# Substitutions in an antibody Fv against a bacterial MoaD/ThiS family protein

Target, a bacterial MoaD/ThiS family protein: MTIRVLNYIYDDKRELTIEADAPLRVRDILNRASIPLDLFGMAIAGGKVLLLDDLVPPGSEVRLIPPVGGG

Starting Fv, numbered sequentially along each chain: VH: DVKLQESGGGLVQPGGSLKLSCAASGFTSDYYEDSWVRQTPEKRLEWVAYIDQYNGRPYYPDTVKGRFTISRDNAKNTLYLQMNSLKEDTAMYYCARLYFRLEAGFGMDVWGAGTTVTVSS VL: DIQMTQSPSSLSASLGGKVTITCKASQDVVNILAWYQHKPGKGPRLLIHYASTLQPGIPSRFSGSGSGRDYSFSISNLEPEDIATYYCLQLFRRSTFGGGTKLEIK

Predicted complex (target, then binder):
Amino acid sequence: MTIRVLNYIYDDKRELTIEADAPLRVRDILNRASIPLDLFGMAIAGGKVLLLDDLVPPGSEVRLIPPVGGG
Amino acid sequence: DVKLQESGGGLVQPGGSLKLSCAASGFTSDYYEDSWVRQTPEKRLEWVAYIDQYNGRPYYPDTVKGRFTISRDNAKNTLYLQMNSLKEDTAMYYCARLYFRLEAGFGMDVWGAGTTVTVSS
Amino acid sequence: DIQMTQSPSSLSASLGGKVTITCKASQDVVNILAWYQHKPGKGPRLLIHYASTLQPGIPSRFSGSGSGRDYSFSISNLEPEDIATYYCLQLFRRSTFGGGTKLEIK
């Protein structure tokens, strides 16, 4: 099972696929994508806002959004 | 429910300094980020500072970076904006609290009534 | 920064009527867009978030729609208390406001 990660933190709209057999915390996704945690504002998955310790289930698409004040 | 109230506005000379306060009352367990937003005499709204709840990391637009400093005293539940080297900064200054909840309101959901800063010789 | 072009800058309408305000973003803001009402002497009031989601306690005669770069906000059955200035706000990146729309009711 996979998690599809849409990385809007960087301007180039990077996409990453993560292998996951269990839910991952957003912080774990950021770490696997080598994204510094201080560039993270929020994540959106399934129409919900997710923060660093919220879980993303396998098979999900998650959008990573930078801080509202910018970086 | 959370309520915000600004204070510390006034008349200052160009090059002067002023410190704004925003007292928060009420209680929330939701994650939020505090901010300052100003309304110019032309009625444009623009943000001037954000600070996150966890790390206290501040963010500024280029127009105020290096001149303004946002800070928070959690013990007093008070947000501050230190403004130095004032120039084209005349505006109504609001503090606002951004919540991250799609169901209950993602956005600057709680605002104060504002405090006026006038930069004039 | 993302530019938010809000139109019109002002409008006048009759009680009971309907108005529509638009915001066009210089790039896709992924529905992370809010609409605010601002009356003199008060802080702005959040009406709509995530392009179309109504805040709790806001009357259903307020609505929002759109996606990508193009967003709309409407008020139906206009009432006297709707006299205000309205702003869009994108929160996708470094936040920026639209220029505002002053609504008058004749």
């Amino acid at each position: 099972m996979t998690i599809r990660v849409l990385n809007y933190i960087y301007d180039d709209k990077r996409e990453l696929t993560i292998e996951a057999d269990a839910p991952l915390r957003v912080r774990d996704i950021l770490n696997r994508a080598s994204i510094p945690l201080d560039l993270f504002g929020m994540a959106i998955a399934g129409g919900k806002v997710l923060l660093l310790d919220d879980l993303v289930p396998p098979g999900s698409e998650v959008r990573l959004i930078p801080p509202v004040g910018g970086g | 429910d959370v309520k915000l109230q600004e204070s510390g506005g006034g008349l200052v000379q160009p090059g002067g300094s002023l410190k704004l306060s925003c007292a928060a009352s009420g209680f929330t367990s939701d994650y939020y980020e505090d901010s300052w937003v100003r309304q110019t005499p032309e009625k444009r709204l623009e943000w001037v500072a954000y600070i996150d709840q966890y790390n206290g990391r501040p963010y500024y637009p280029d127009t105020v970076k290096g001149r303004f400093t946002i800070s928070r005293d959690n013990a007093k539940n008070t947000l501050y904006l230190q403004m130095n080297s004032l120039k084209e900064d005349t505006a109504m200054y609001y503090c606002a609290r951004l919540y991250f909840r799609l169901e209950a309101g993602f956005g600057m959901d709680v605002w104060g009534a504002g405090t006026t800063v006038t930069v004039s010789s | 920064d993302i530019q938010m072009t809000q139109s019109p800058s002002s409008l006048s309408a009759s009680l009971g009527g309907k108005v529509t305000i638009t915001c066009k973003a210089s790039q896709d803001v992924v529905n992370i867009l809010a609409w605010y009402q601002h009356k003199p002497g008060k802080g702005p009031r959040l009406l709509i978030h995530y392009a179309s989601t109504l805040q709790p306690g806001i009357p259903s005669r307020f609505s929002g729609s759109g996606s990508g770069r193009d967003y709309s906000f409407s008020i139906s059955n206009l009432e006297p208390e709707d006299i205000a200035t309205y702003y869009c706000l994108q929160l996708f990146r470094r936040s920026t406001f639209g220029g505002g729309t002053k609504l008058e009711i004749k």

All structures and outcomes were computed rather than measured, with each change judged by its predicted effect on the interface.

## Trial 1: glycine in place of heavy Tyr59

With glycine in place of heavy Tyr59, the modelled interaction became much weaker. This CDR-H2 ring had lain against Pro67, Gly69 and Gly70 in the target's C-terminal tail, and without it no reliable complex emerged. Glycines expose their backbone, so a flat ring probably made a good partner for them.

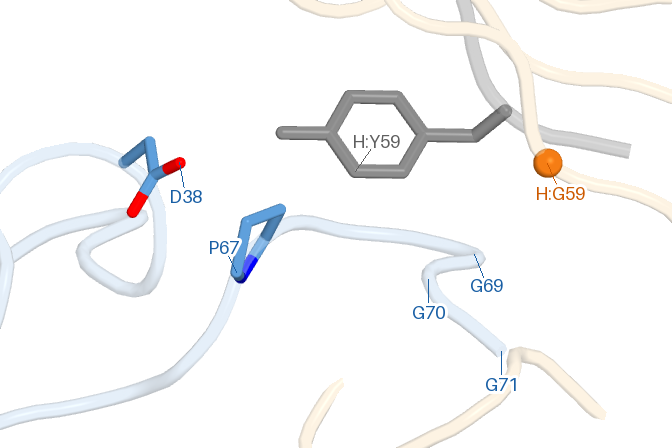
Glycine in place of heavy Tyr59 near target Pro67, Gly69 and Gly70, with the old side chain gray, the new residue orange and target residues blue. Here and below, any dashes link polar atoms that lie close in one sampled model; a bond that most other predictions lack is treated as absent in the text.

## Trial 2: leucine in place of light Arg94

Leucine in place of light Arg94, in CDR-L3, was computed to be strongly unfavorable. The arginine had only grazed target Val68, Gly69 and Gly70, yet the variant could not be placed with confidence. Such marginal contacts did not explain the loss.

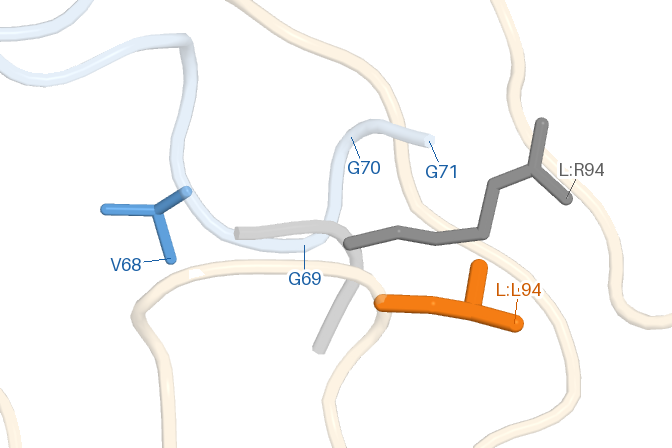
Leucine in place of light Arg94, beside target Val68 through Gly71.

## Trial 3: leucine in place of heavy Phe106

Leucine in place of heavy Phe106 made no appreciable difference in silico, and the parent sequence was retained. Both side chains reached from CDR-H3 to Met42 on a target strand, suggesting that this contact needed a hydrophobic group but not necessarily a ring.

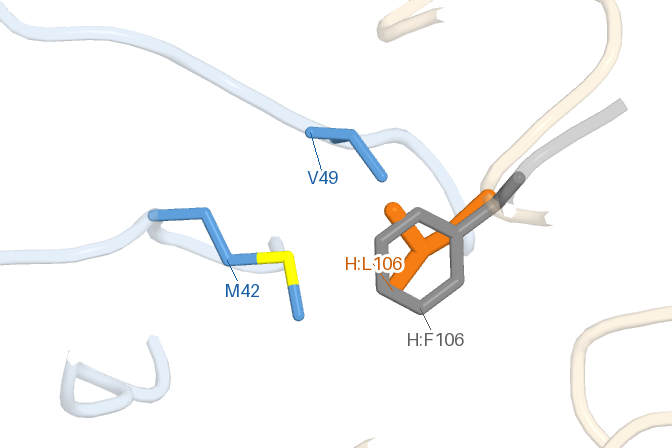
Leucine in place of heavy Phe106, with target Met42 and Val49.

## Trial 4: tyrosine in place of heavy Glu33

Tyrosine in place of heavy Glu33 far outperformed the parent sequence in silico and was carried forward. The CDR-H1 glutamate had made no consistent contact, whereas tyrosine settled against target Val68. Heavy Phe100 also reached Val68, heavy Phe106 reached target Val49, and light Tyr50 met target Gly47. Exchanging a carboxylate for a ring plausibly completed a hydrophobic pocket around the tail's valine.

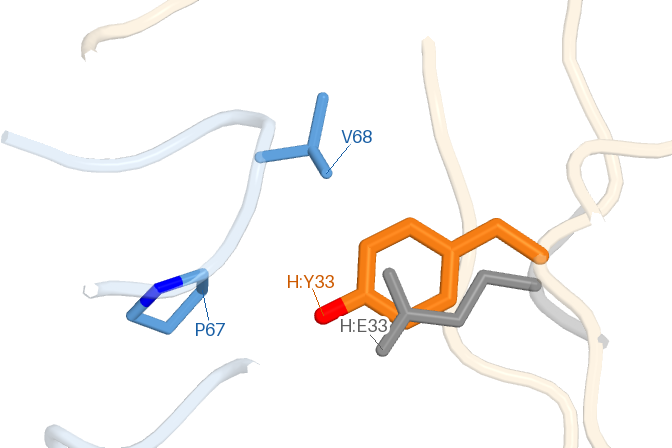
Tyrosine in place of heavy Glu33, with target Pro67 and Val68.

## Trial 5: heavy Gly50, Gln98 and Trp100 with light Pro92

Glycine in place of heavy Tyr50, glutamine in place of heavy Leu98, tryptophan in place of heavy Phe100 and proline in place of light Phe92 made binding far less likely, by the model. The original heavy residues had all touched target Val68, while light Phe92 had covered target Tyr8 and Ile65. No dependable pose remained. Remodelling the valine's pocket may have been responsible, but no substitution could be singled out.

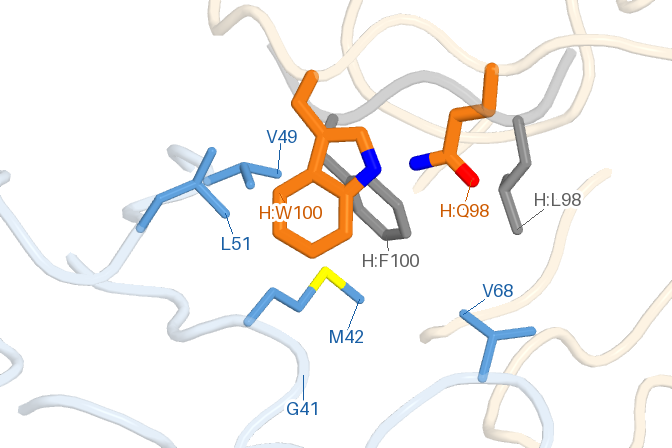
Tryptophan in place of heavy Phe100 and glutamine in place of heavy Leu98, overlaid on the earlier pose near target Met42, Leu51 and Val68.

## Trial 6: heavy Ser57, Trp59 and Gln101 with light Tyr92

This trial combined serine in place of heavy Arg57, tryptophan in place of heavy Tyr59, glutamine in place of heavy Arg101 and tyrosine in place of light Phe92, and it underperformed badly in silico. Arg57 had hydrogen-bonded to the backbone of target Asp38, and Arg101 had brushed target Val49. Positions 59 and 92, facing the tail and target Tyr8 respectively, stayed aromatic, yet the docking became uncertain. The cause could not be separated out.

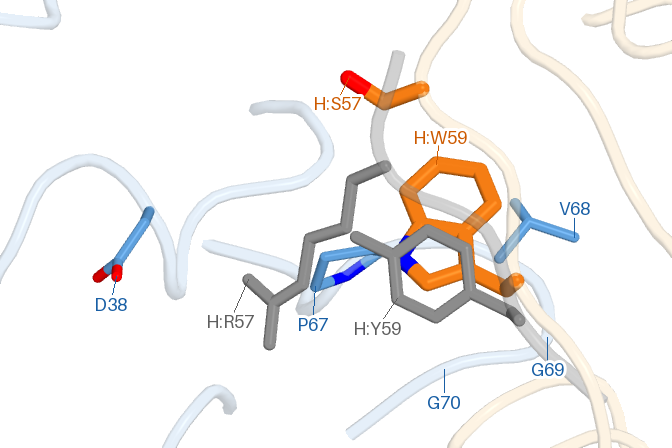
Tryptophan in place of heavy Tyr59 and serine in place of heavy Arg57, with target Asp38 and Pro67 through Gly70.

## Trial 7: heavy Asp103 with light Arg32, Ile91 and Asn93

Aspartate in place of heavy Glu103, arginine in place of light Ile32, isoleucine in place of light Leu91 and asparagine in place of light Arg93 were together expected to hurt severely. Glu103 and Arg93 had formed salt bridges with target Lys48 and Asp11, respectively. Ile32 had rested on target Met42 and Ile65, and Leu91 on target Val68. The model found no convincing arrangement, perhaps because the ion pairs were disturbed or a charge entered a hydrophobic patch.

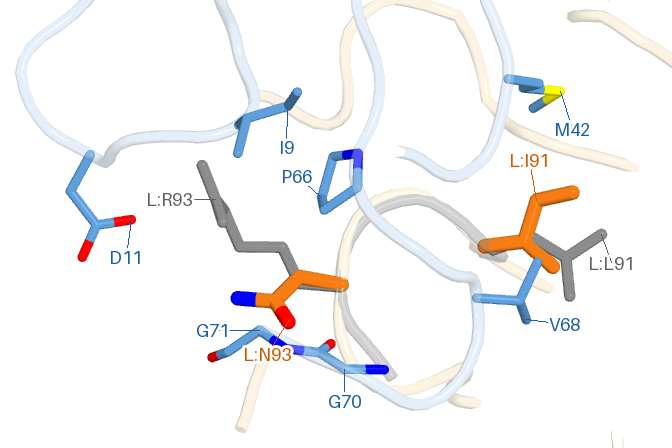
Asparagine in place of light Arg93 and isoleucine in place of light Leu91, overlaid on the earlier pose near target Asp11, Pro66 and Val68.

## Trial 8: threonine in place of heavy Tyr50

Threonine in place of heavy Tyr50 weakened the modelled interaction. The CDR-H2 tyrosine had spanned target Val68 and Gly69, whereas threonine, probably too short, scarcely reached the valine. Heavy Arg57 gained contact with target Asp38, but light Tyr50 left target Gly47, and light Arg94 lost its backbone hydrogen bond to target Gly70.

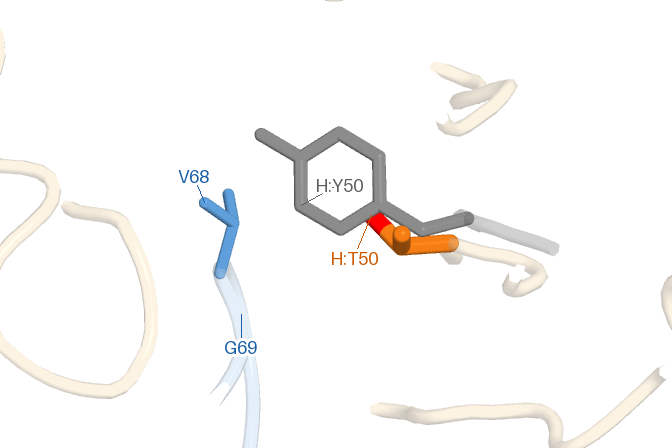
Threonine in place of heavy Tyr50, with target Val68 and Gly69.

## Trial 9: heavy His59, Ser100 and Ala106 with light Thr30

Histidine in place of heavy Tyr59, serine in place of heavy Phe100, alanine in place of heavy Phe106 and threonine in place of light Val30 proved highly unfavorable in the calculation. Tyr59 had lined the tail, both phenylalanines had covered target Met42, and Val30 had touched target Tyr8 and Arg63. The variant had no well-defined pose, consistent with a collective loss of nonpolar surface.

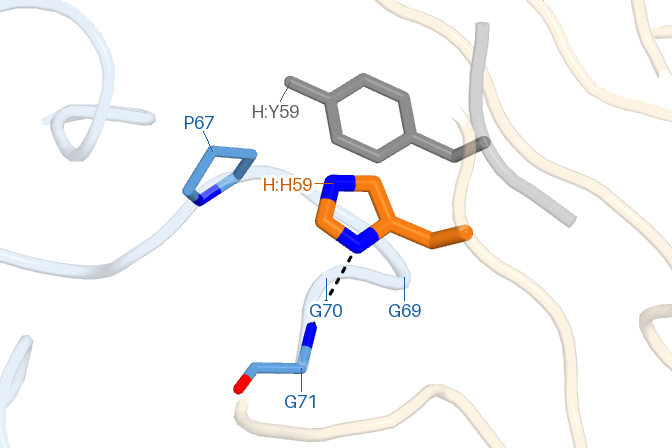
Histidine in place of heavy Tyr59, near target Pro67, Gly69 and Gly70.

## Trial 10: valine in place of light Phe92

With valine in place of light Phe92, the Fv was much less likely to bind, by the model. The CDR-L3 phenylalanine had bridged target Tyr8 and Ile65, and its replacement left the complex unresolved. Valine is hydrophobic too, but short and branched close to the backbone, so it may have lacked the reach.

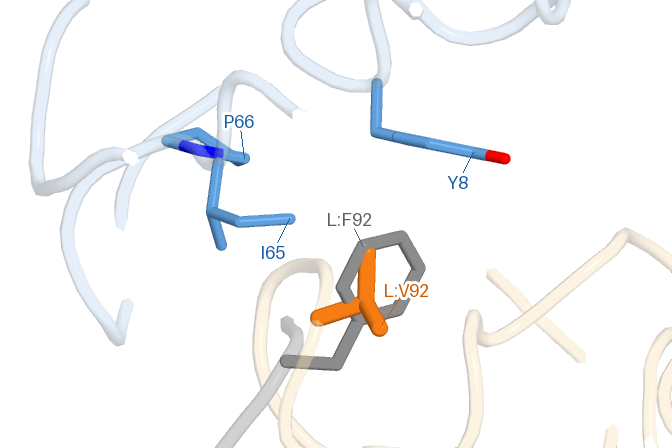
Valine in place of light Phe92, with target Tyr8, Ile65 and Pro66.

## Trial 11: arginine in place of heavy Leu102

Arginine in place of heavy Leu102 strengthened the modelled interaction, and this variant became the parent sequence. Both residues lay against target Lys48, arginine presumably using its aliphatic stem. The new contacts were remote from this CDR-H3 position: light Asp28 formed a salt bridge with target Lys13, and light Phe92 reached target Pro66. Local contacts alone did not account for the gain.

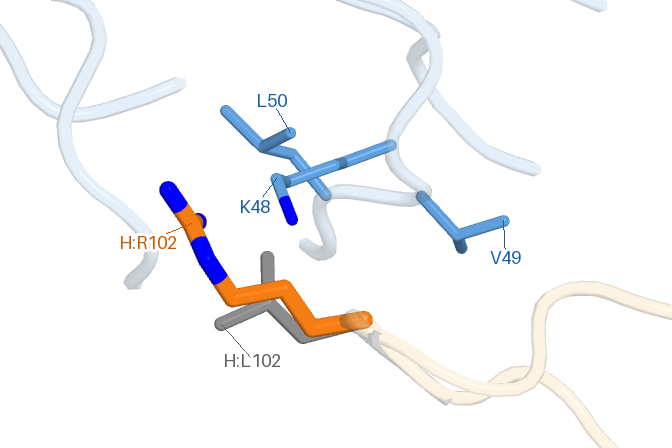
Arginine in place of heavy Leu102, with target Lys48, Val49 and Leu50.

## Trial 12: asparagine in place of heavy Asp52

Asparagine in place of heavy Asp52 was expected to hurt considerably. Neither residue engaged the target consistently. However, heavy Tyr31, Arg57 and Phe100 lost their contacts with target Leu51, Asp38 and Val68, respectively, while light Ile32 gained target Ile44. The aspartate's charge may have helped organize CDR-H2 and its neighbours.

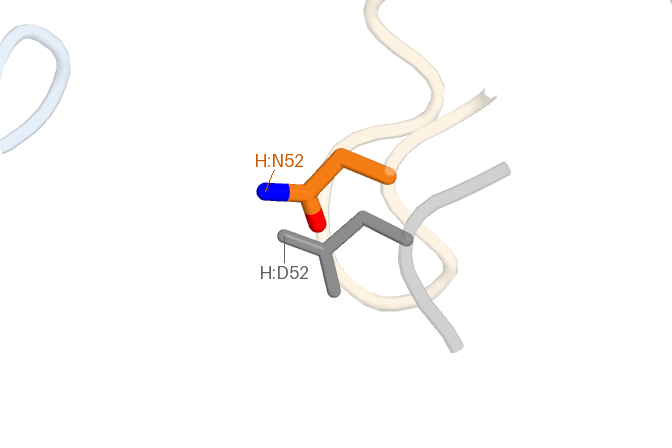
Asparagine in place of heavy Asp52, with no target residue near enough to show.

## Trial 13: glycine in place of light Val30

Glycine in place of light Val30 fell far short of the parent sequence in silico. This CDR-L1 position traded contact with target Tyr8 for a backbone hydrogen bond to target Arg63. Heavy Phe106 gained target Ile44 and light Arg94 gained target Gly70, but heavy Arg102 left target Lys48. Hydrogen bonds from heavy Arg57 to target Asp38 and from light Arg93 to target Tyr8 also disappeared. In this background, the losses apparently outweighed the gains.

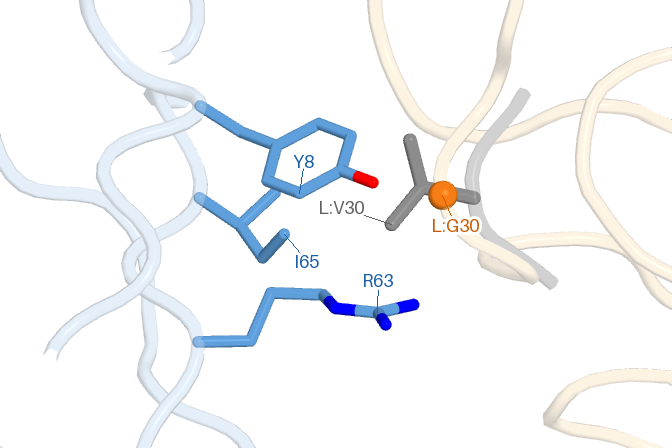
Glycine in place of light Val30, with target Tyr8, Arg63 and Ile65.

## Trial 14: alanine in place of heavy Gly105

The modelled interaction weakened sharply with alanine in place of heavy Gly105. The glycine had skimmed target Val49, and alanine made no lasting contact. Heavy Phe100, heavy Arg102 and light Phe92 lost target Val68, Lys48 and Pro66, respectively, although light Ile32 gained target Ile44. CDR-H3 may have needed glycine's small size or backbone freedom here.

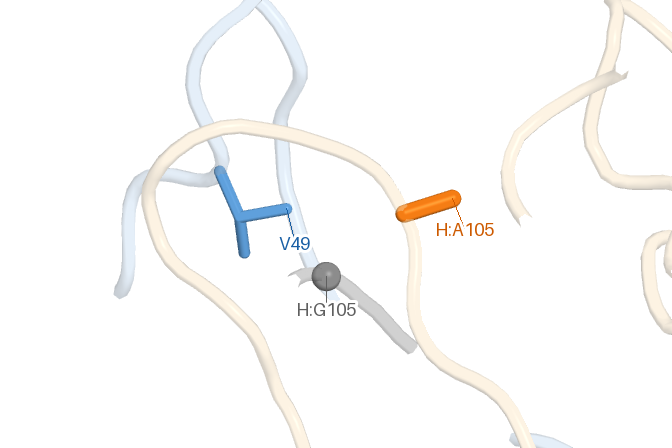
Alanine in place of heavy Gly105 near target Val49, with the old binder overlaid on the new pose.

## Trial 15: heavy Ile100 with light Gly30, Leu92 and Gly94

Isoleucine in place of heavy Phe100, glycine in place of light Val30, leucine in place of light Phe92 and glycine in place of light Arg94 together outperformed the parent sequence in silico and were kept. Ile100 held target Met42 but released Val68, and Gly30 again traded target Tyr8 for a hydrogen bond to Arg63. Leu92, longer than the valine tried earlier, preserved contact with target Tyr8, Ile65 and Pro66. Gly94 kept the backbone hydrogen bond to target Gly70 but lost that to Val68.

Elsewhere, heavy Tyr33 gained a hydrogen bond to the target's Val68 backbone, heavy Phe106 reached target Ile44, and heavy Arg102 moved from target Lys48 to Asp54. No single substitution could be credited. Gly30 had been strongly unfavorable alone, so its effect apparently depended on its companions.

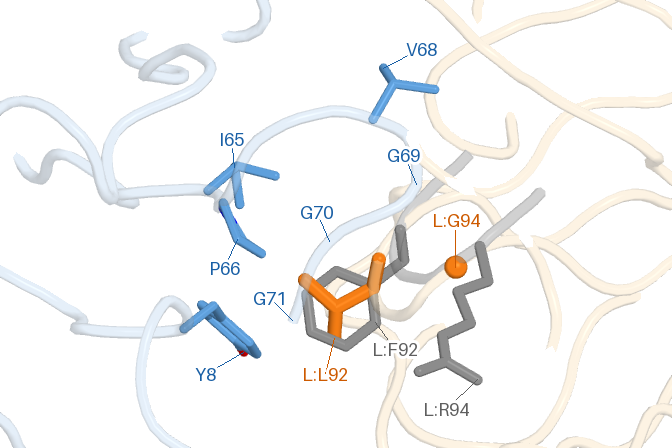
Leucine in place of light Phe92 and glycine in place of light Arg94, with target Tyr8, Ile65, Pro66 and Val68 through Gly71.

## The resulting design

The best design carried heavy Tyr33, Ile100 and Arg102 with light Gly30, Leu92 and Gly94. Its interface was confidently modelled, and it far outperformed the starting Fv in silico.

Final sequence: VH: DVKLQESGGGLVQPGGSLKLSCAASGFTSDYYYDSWVRQTPEKRLEWVAYIDQYNGRPYYPDTVKGRFTISRDNAKNTLYLQMNSLKEDTAMYYCARLYIRREAGFGMDVWGAGTTVTVSS VL: DIQMTQSPSSLSASLGGKVTITCKASQDVGNILAWYQHKPGKGPRLLIHYASTLQPGIPSRFSGSGSGRDYSFSISNLEPEDIATYYCLQLLRGSTFGGGTKLEIK

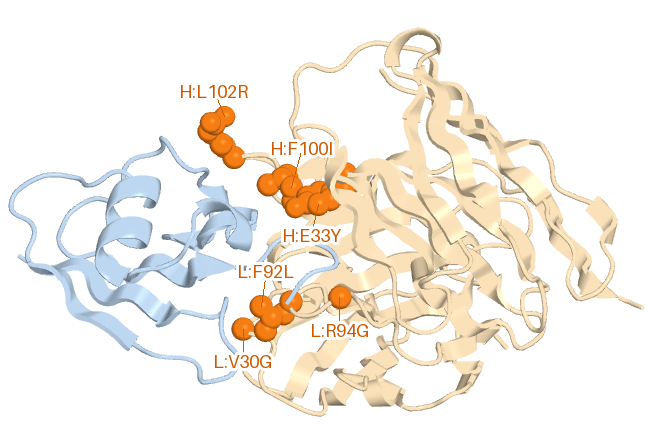
The final complex, with the target pale blue, the binder pale orange and side chains differing from the start as orange spheres.

## What the predictions favored

Above all, the predictions favored enclosing the target's tail with tyrosines at heavy 33, 50 and 59, supported by heavy Trp47 and Leu98 and by a backbone hydrogen bond from light 94. Target Met42, Ile44 and Ile65 suited hydrophobic side chains at heavy 100, heavy 106 and light 32. Light 92 appeared to need the reach of phenylalanine or leucine. Around this core, the final model paired heavy Arg102, heavy Glu103 and light Arg93 with target Asp54, Lys48 and Asp11, respectively.

The predictions argued against small residues at heavy 50 or 59, valine at light 92, leucine at light 94, and glycine at light 30 on its own. They also favored leaving heavy Asp52 and Gly105 intact, although these had little or no direct contact with the target.